# An antibody Fv against 2-iminobutanoate/2-iminopropanoate deaminase

The landmark of this site on 2-iminobutanoate/2-iminopropanoate deaminase is an arginine, set between two prolines in a surface loop, that meets both chains of an antibody Fv. Nothing here has been measured: the structures are predictions, and every verdict on binding is inferred from them.

Target: MSSLIRKVITAAKNPRPIGPYSHAVLVDRTMYISGQVGLDPSSGKLVPGGVAEEAKQALTNMFEILKAAGCDFTNVVKTTVFLTDMNDFGTVNEVYKQFFKSDFPARSAYQVAALPIGAHVEIEAIAVQGPLTTASL

Starting Fv: VH: EVQLVQSGAEVKKPGASVKVSCKASGYNFRVFIMHWVRQAPGQGLEWIGGIQALEDFTIYRRKFQGRVTMTADTSTSTVYMELSSLRSEDTAVYYCAREQKLALAYWGQGTLVTVSS VL: DVQVTQSPSSLSASVGDRVTITCRSSQSVSEFSSYTSLSWYLHKPGKAPQLLIYEISDRASGVPDRFSGSGSGTDFTLTISSLQPEDFATYYCMQLHGNTFTFGQGTKVEIK

Structure prediction before any mutation:
């Protein structure tokens, strides 16, 4: 049995982590994507405009990671949505639907005490490199 | 606009220490890695190390480990590089540079450090 | 330790010439390990270095089209397609491998 290859996926536009984590790690066809916040990748500042704008930017930052692995949002099979206030879930959900349009990933969502850089939403994901075929029922 | 403004020139004796500052503006200071690079007279560019304030994480080129310390002051958006046990070969222009896109995209103006008896 | 070697160490050329500088690394620029990348810089006396090329071949903002980068593995090239008077400088490649940067020794370009 040959060993699996572990690849670090790099989205050059996003700030590089120097700590003990990667933007994403790909093993076989499965990519584990670190949590994304609404950070403007050029300034490192949290985008203004509230949790909706943060969610949009977080998913935009995630797309850079997906693209680096030859993926798009249709390759995402699992998400976890972290919120500092569960009352924001409806607002975040409206943004989320702009990126995940069909064949929705499995999802967990829950409230946390705090997020990096004072963010109000963070989204992590698991993706599987394609092609993927959706089974009919 | 990103700006990196460094402290002024320093003259030191061998065996002393020097602390060079780099004040950052125009971006979230804590998120990006700040690097230090030097150029001794007649020599090429030499990377010394880097620091990211958000996670208080540092990395030093092995040659400088034990002599260099990098720190950050978030309240003033300033990174410091301290080099101890100075030798004449440490005479150089020292630059801070901010990483973006896996490269050194923004540079300070440089600080001349002269080590002489 | 990563070693990065540039060739040539210096060259003289005329305005309009095509100039090629090579960079060879002891460590491959690979997708299979920690972060890795290769970039090119221009350095003139009395000024801070300037980023020209990042990610092997992408021009930094404001860098003229005459500058291009190419290469893979351990071998990389900076090309200046038509040398201009403002291009005389020392050029450096730099490799990111793991968490460390390594500069080449530099290539001085002099205009006749």
């Amino acid at each position: 049995m040959s060993s699996l290859i572990r690849k670090v996926i790099t989205a050059a536009k996003n700030p590089r982590p120097i700590g003990p984590y990667s933007h994403a790690v790909l093993v076989d066809r499965t990519m584990y994507i670190s949590g994304q916040v609404g950070l403007d990748p050029s300034s490192g500042k949290l985008v203004p405009g509230g949790v909706a704008e943060e969610a949009k930017q977080a998913l935009t930052n995630m797309f850079e990671i997906l693209k680096a692995a030859g993926c798009d949002f249709t390759n995402v099979v699992k998400t976890t949505v972290f919120l500092t206030d569960m009352n924001d879930f409806g607002t975040v959900n409206e943004v989320y639907k702009q990126f995940f349009k069909s064949d929705f990933p499995a999802r967990s969502a829950y409230q946390v005490a705090a997020l990096p850089i004072g963010a109000h939403v963070e989204i992590e994901a698991i993706a599987v490199q394609g092609p993927l075929t959706t089974a009919s029922l | 606009e990103v700006q990196l403004v460094q402290s002024g020139a320093e003259v030191k004796k061998p065996g002393a220490s020097v602390k060079v500052s780099c004040k950052a503006s125009g971006y979230n200071f804590r998120v990006f890695i700040m690097h230090w690079v030097r150029q001794a007279p007649g020599q090429g560019l030499e990377w010394i190390g880097g620091i990211q304030a958000l996670e208080d994480f540092t990395i030093y080129r092995r040659k400088f480990q034990g002599r260099v310390t990098m720190t950050a002051d978030t309240s003033t958006s300033t990174v410091y590089m301290e080099l101890s046990s100075l030798r004449s070969e440490d005479t150089a222009v020292y630059y801070c540079a901010r990483e973006q896109k896996l490269a050194l995209a923004y540079w300070g103006q440089g600080t001349l450090v002269t080590v002489s008896s | 330790d990563v070693q990065v070697t540039q060739s040539p160490s210096s060259l003289s050329a005329s305005v309009g010439d095509r100039v090629t500088i090579t960079c060879r690394s002891s460590q491959s620029v690979s997708e299979f390990s920690s972060y890795t990348s290769l970039s090119w810089y221009l350095h003139k006396p009395g000024k801070a270095p300037q980023l020209l090329i990042y990610e092997i071949s992408d021009r930094a903002s404001g860098v003229p089209d005459r500058f291009s980068g190419s290469g893979s593995g351990t071998d990389f090239t900076l090309t200046i397609s038509s040398l201009q008077p403002e291009d005389f400088a020392t050029y450096y490649c730099m490799q990111l491998h793991g968490n460390t940067f390594t500069f080449g020794q530099g290539t001085k370009v002099e205009i006749k």

Each step makes one or more swaps in the parent, the best design so far. Binder residues carry VH or VL, and unmarked residues belong to the target. Numbering runs sequentially along each chain and follows no antibody scheme.

At the outset, the arginine, R16, forms a salt bridge with VH E99 and a hydrogen bond with VL N99. Nearby I18 lies against VH I33 and CDR-H2. CDR-H1 also covers the loop from S43 to K45, while CDR-L1 meets the strand bearing K7 and V8.

## The V8 strand and the loops facing VH

We begin with VL S34T, at a CDR-L1 serine that only grazes V8. The swap is likely an improvement, and the variant becomes the parent. Threonine also just grazes V8, so the contacts don't explain the gain, though a β-branched side chain might steady the loop.

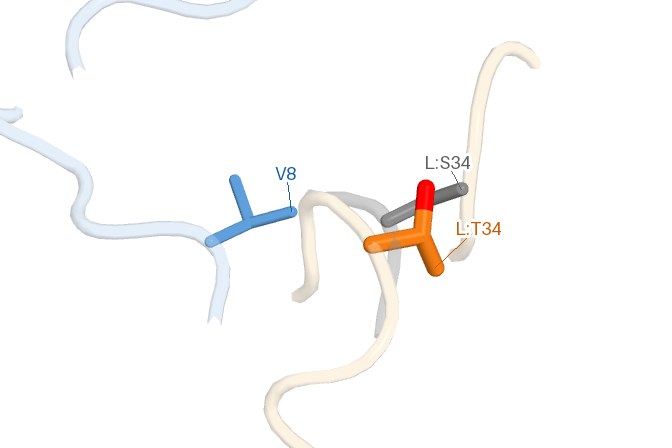
VL S34T beside V8, with the old side chain in gray, the new one in orange and the target in blue. Dashes in these pictures mark polar contacts in a single prediction; the text follows the consensus of the predictions, so the two can differ.

Next comes VH N28Y + VH I59W. The asparagine hydrogen-bonds to the backbone of S43 and G44 and rests against G44 and K45, while the isoleucine leans on I18. Next to the parent, this variant is predicted to bind far worse, and it is dropped. It has no reliable placement on the target. Either large ring could be too bulky, but their effects can't be separated.

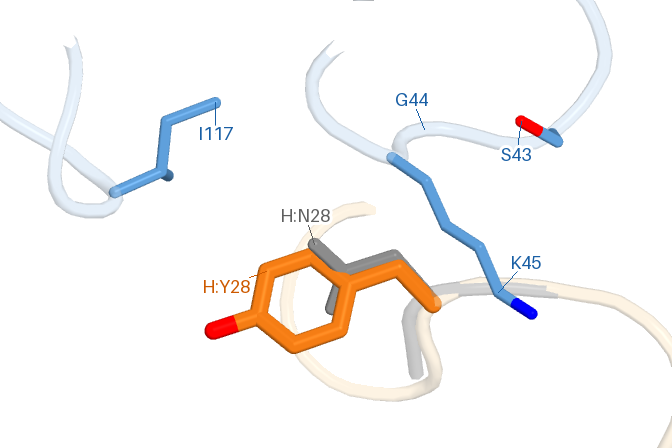
VH N28Y with S43, G44, K45 and I117.

VH E55D shortens a CDR-H2 glutamate that lies against Y21 and hydrogen-bonds to it. For predicted binding the swap is beneficial, and it is carried forward. The aspartate only brushes G19 and Y21, and VL Y35 leaves P17, but VH Q52 gains hydrogen bonds to the backbone of R16 and I18. Perhaps the shorter acid lets CDR-H2 settle more favorably against that loop.

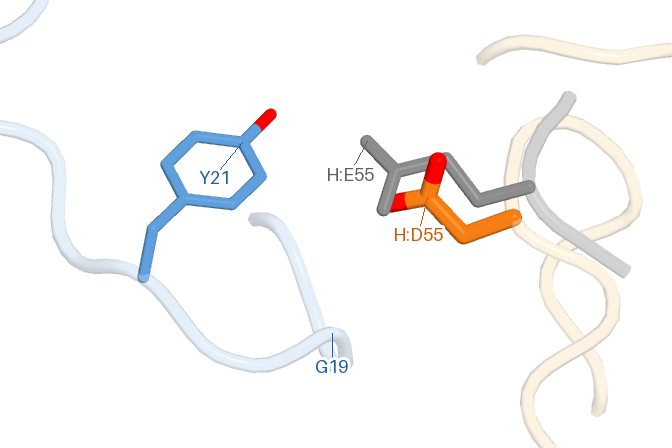
VH E55D next to G19 and Y21.

## CDR-H3 and CDR-L3 at A12 and R16

VH K101G removes a CDR-H3 lysine that, in this parent, makes only glancing contact with A12 and K13. It leaves the Fv an about equally good binder in the model, so the parent stays. The glycine makes a main-chain hydrogen bond with A12, and the lysine side chain seems to contribute little.

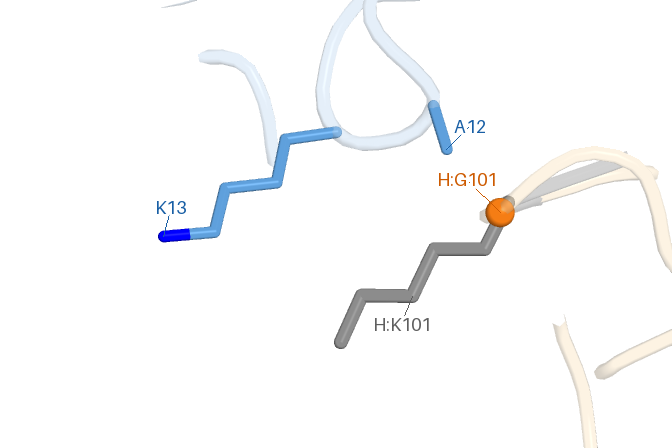
VH K101G alongside A12 and K13.

VL N99D puts a charge on a CDR-L3 residue that hydrogen-bonds to R16 and touches I18. Of the two designs, the better predicted binder is the parent, which is kept. The aspartate does form a salt bridge with R16, but its I18 contact is gone, and VH F57 loses P20. Since R16 already pairs with VH E99, a second acid may not repay the cost of shedding its water.

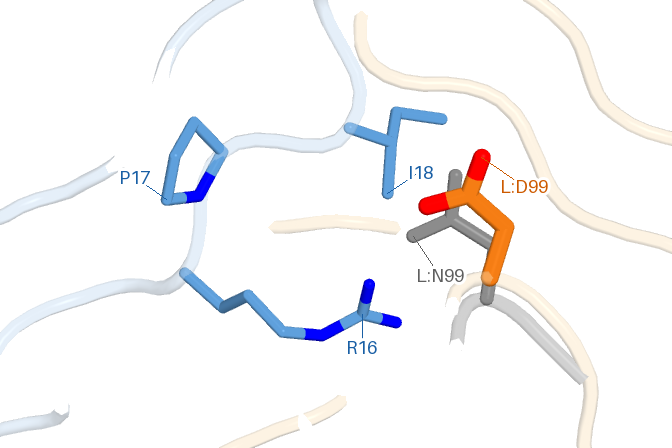
VL N99D with R16, P17 and I18.

## CDR-H1 and CDR-L1

The following step is VH N28T + VL F32K. The asparagine holds the S43 to K45 loop, and the phenylalanine lies against K7 with a main-chain hydrogen bond to V8. As I read the prediction, the pair is a loss for binding, and neither swap is kept. Both new residues preserve those contacts, and the threonine adds a bond to the K45 backbone, so the contacts offer no explanation. A lysine beside K7 could be repelled, but the threonine may share the blame.

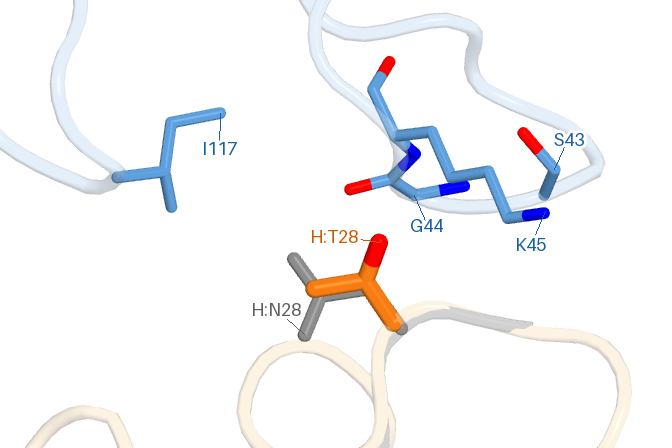
VH N28T shown with S43, G44, K45 and I117.

VH I33E replaces the isoleucine that sits against both R16 and I18. This is likely a major setback, and the parent stands. No trustworthy complex emerges for the variant. An acid near arginine sounds attractive, but I suspect it buries a charge where I18 and the aliphatic stem of R16 need a nonpolar partner.

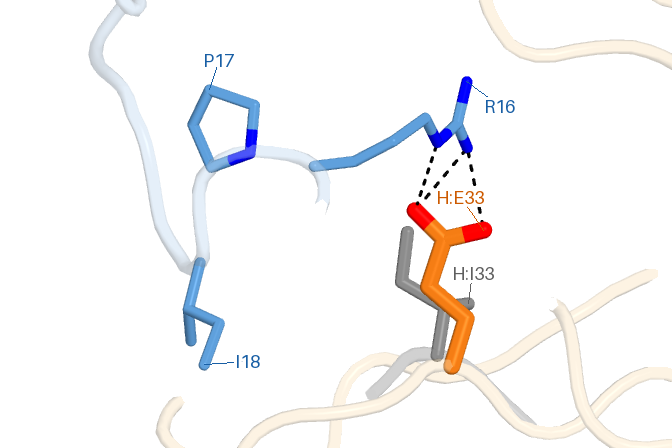
VH I33E with R16, P17 and I18.

## The surroundings of I18 and R16

VH I51F enlarges a CDR-H2 residue that scarcely reaches I18. Compared with the parent, the variant is expected to bind about equally well, and it isn't adopted. Phenylalanine also scarcely reaches I18, which suggests that the extra bulk lies outside the interface.

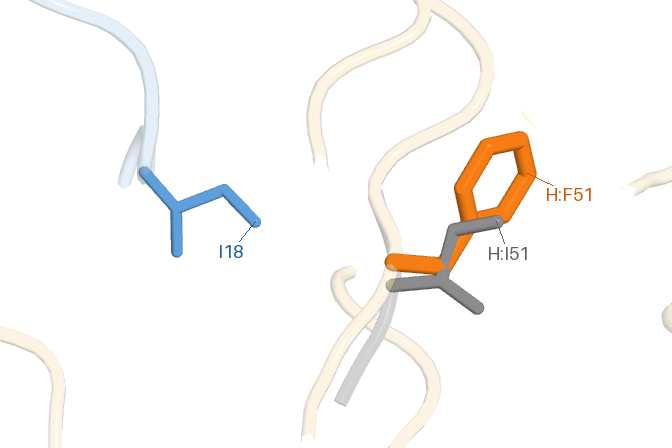
VH I51F near I18.

VH T58Y changes another residue on the fringe of I18. For modelled binding the swap is inconsequential, so threonine stays. The tyrosine's contact is just as faint, probably because this side chain points away while its neighbors, VH F57 and VH I59, face I18.

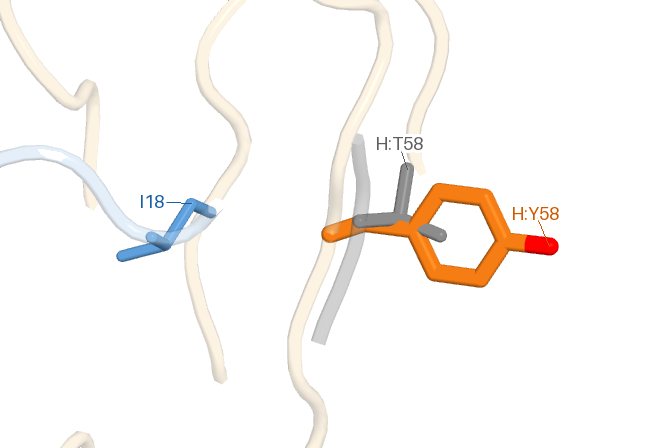
VH T58Y near I18.

VL L96F alters the CDR-L3 leucine that rests against R16. It leaves the Fv a weaker predicted binder and is set aside. The ring still meets R16, but VL Y35 loses both R16 and a hydrogen bond to the H23 backbone, and VL N99 loses I18. I take these shifts as signs of crowding around the arginine.

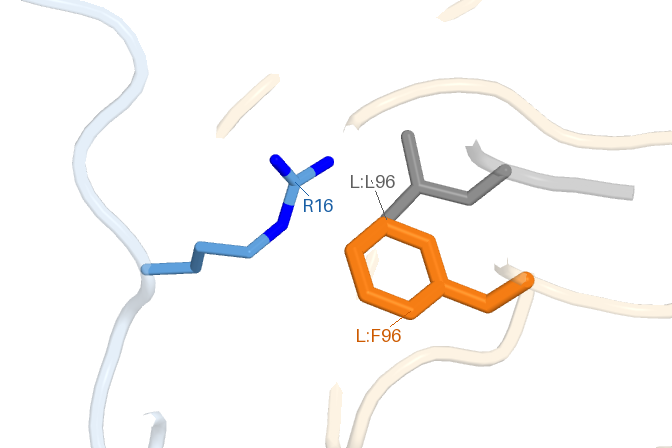
VL L96F against R16.

VH K101S + VL T36D combines the lysine that skims A12 and K13 with a threonine that has no persistent target contact. Neither parent nor variant is clearly the better binder in the model, so the parent is retained. The serine skims A12, and the aspartate finds no steady partner. VL Y35 again loses its bond to H23 and VL N99 its contact with I18, which suggests that neither interaction matters much.

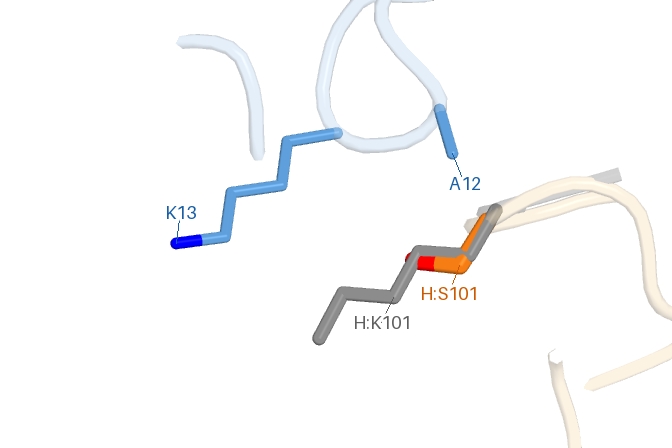
VH K101S beside A12 and K13.

VH F57S + VL Y35A replaces two aromatics. The phenylalanine covers I18, G19 and P20, while the tyrosine touches V8, T10 and R16 and bonds to the H23 backbone. The way I see it, this is a large predicted gain for binding, and both swaps enter the parent. The serine keeps only I18 and the alanine only T10, so added contact isn't the reason. Removing a ring may relieve strain or let the other loops seat better, but neither swap can be credited alone.

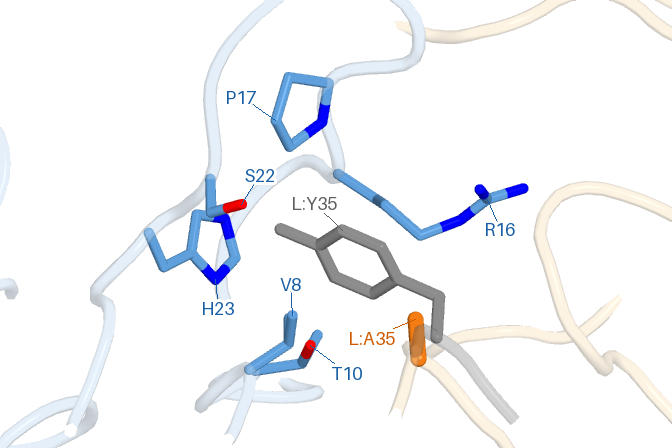
VL Y35A with V8, T10, R16, P17, S22 and H23.

Then comes VH G50Q + VH L102D. The glycine lies at the edge of I18, and the CDR-H3 leucine nestles against T10, A12 and R16. The pair is likely a severe setback and is discarded. The variant can't be placed with confidence, so its contacts are unknown. Aspartate may spoil a nonpolar contact, glutamine may not fit where glycine did, or both.

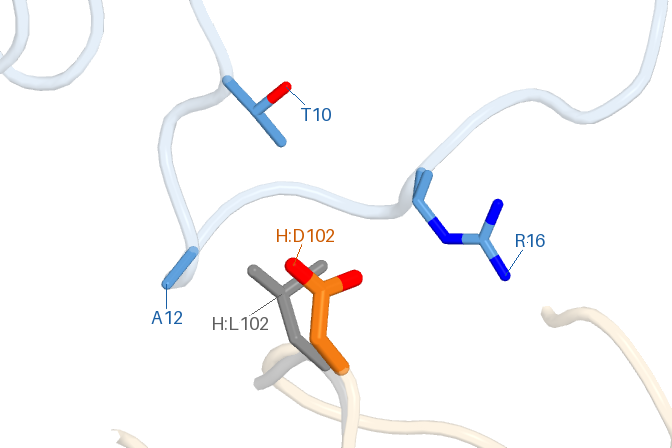
VH L102D with T10, A12 and R16, the variant laid onto the parent's pose.

## CDR-H2 along the R16 to I18 backbone

VH Q52R changes the glutamine that lies on I18 and hydrogen-bonds to the backbone of R16 and I18. Beside the parent, the variant is computed to bind worse, so glutamine stays. Arginine touches P17 and I18 and reaches Y21 with a hydrogen bond, but both backbone bonds disappear. They are probably worth more than their replacement.

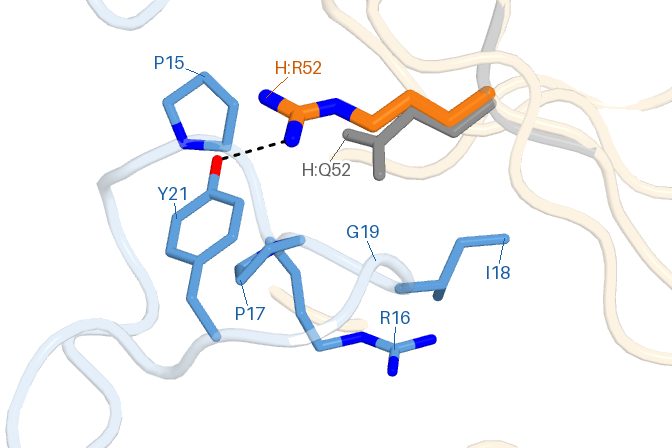
VH Q52R with the loop from P15 to G19, and Y21.

VH F32I + VH Q52W changes the same glutamine along with a CDR-H1 phenylalanine that spans P15, S42, S43 and G44. For predicted binding the pair is very harmful, and it isn't retained. There is no dependable structure to inspect. Tryptophan is unlikely to reproduce the glutamine's bonds, and isoleucine may not bridge the two target loops, so either could be responsible.

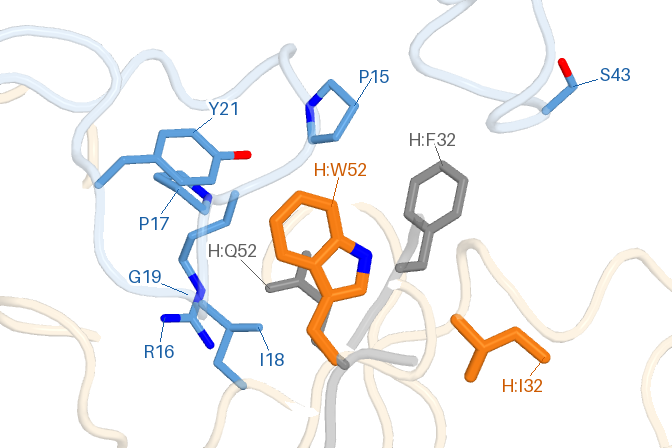
VH Q52W and VH F32I with P15 to G19, Y21 and S43.

VH Q52L + VL F32Q exchanges that glutamine and the CDR-L1 phenylalanine, which now rests on K7 and I9. The swaps leave the Fv a weaker binder in the model, and the parent holds. Leucine keeps I18 but loses the backbone bonds, while VL Q32 lies against K7 and bonds to it and to the V8 backbone. VH S57 gains a bond to the G19 backbone, but VH Y27, VH V31 and VH F32 lose S43, P15 and S42, respectively. The missing bonds echo VH Q52R, although the VL swap may contribute too.

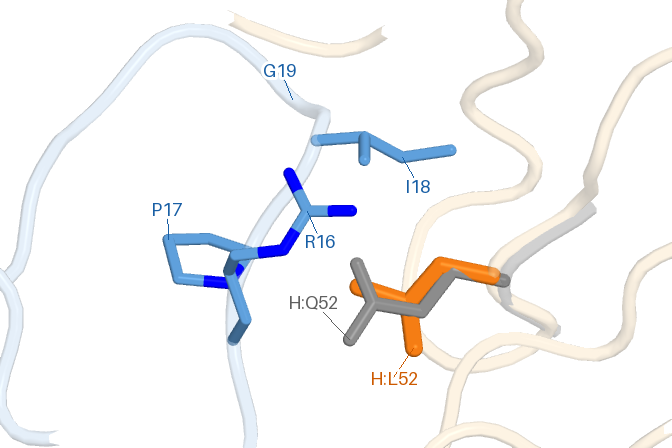
VH Q52L with R16, P17, I18 and G19.

## The whole interface

The best design of the series carries VH E55D + VH F57S + VL S34T + VL Y35A. It is predicted to bind far better than the start, with a confidently modelled interface.

Final Fv: VH: EVQLVQSGAEVKKPGASVKVSCKASGYNFRVFIMHWVRQAPGQGLEWIGGIQALDDSTIYRRKFQGRVTMTADTSTSTVYMELSSLRSEDTAVYYCAREQKLALAYWGQGTLVTVSS VL: DVQVTQSPSSLSASVGDRVTITCRSSQSVSEFSTATSLSWYLHKPGKAPQLLIYEISDRASGVPDRFSGSGSGTDFTLTISSLQPEDFATYYCMQLHGNTFTFGQGTKVEIK

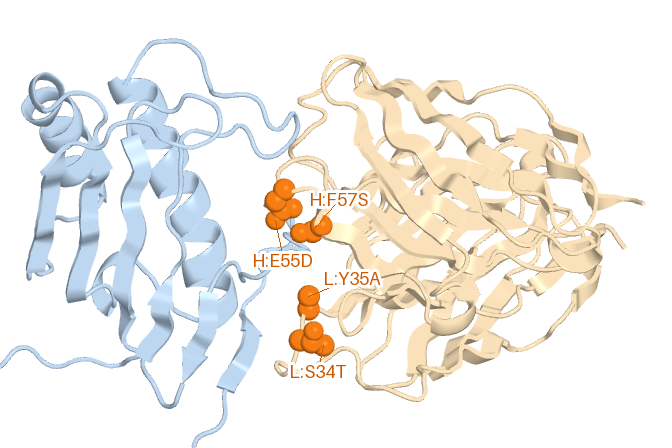
The final complex, with the target in pale blue, the Fv in pale orange and the side chains that differ from the start as orange spheres.

The predictions favor a binder centered on R16 and I18. R16 takes one acid, VH E99, and a neutral hydrogen-bonding partner, VL N99, within an aliphatic lining of VH I33, VH L102 and VL L96. The backbone of that loop suits the amide of VH Q52, with the short acid VH D55 nearby. On the flanks, the favored design keeps VH N28 and VH F32 against the G44 loop and VL F32 against K7, though these, like VH L102, were changed only in pairs. It also has VL T34 and, taken together, the small residues VH S57 and VL A35.

The predictions argue against further acids or extra bulk around R16, and against giving up the backbone bonds of VH Q52. Fringe positions such as VH I51, VH T58 and VH K101 tolerate the swaps tried but offer no gain. On this target, a good fit around the arginine loop appears to count for more than additional contacts.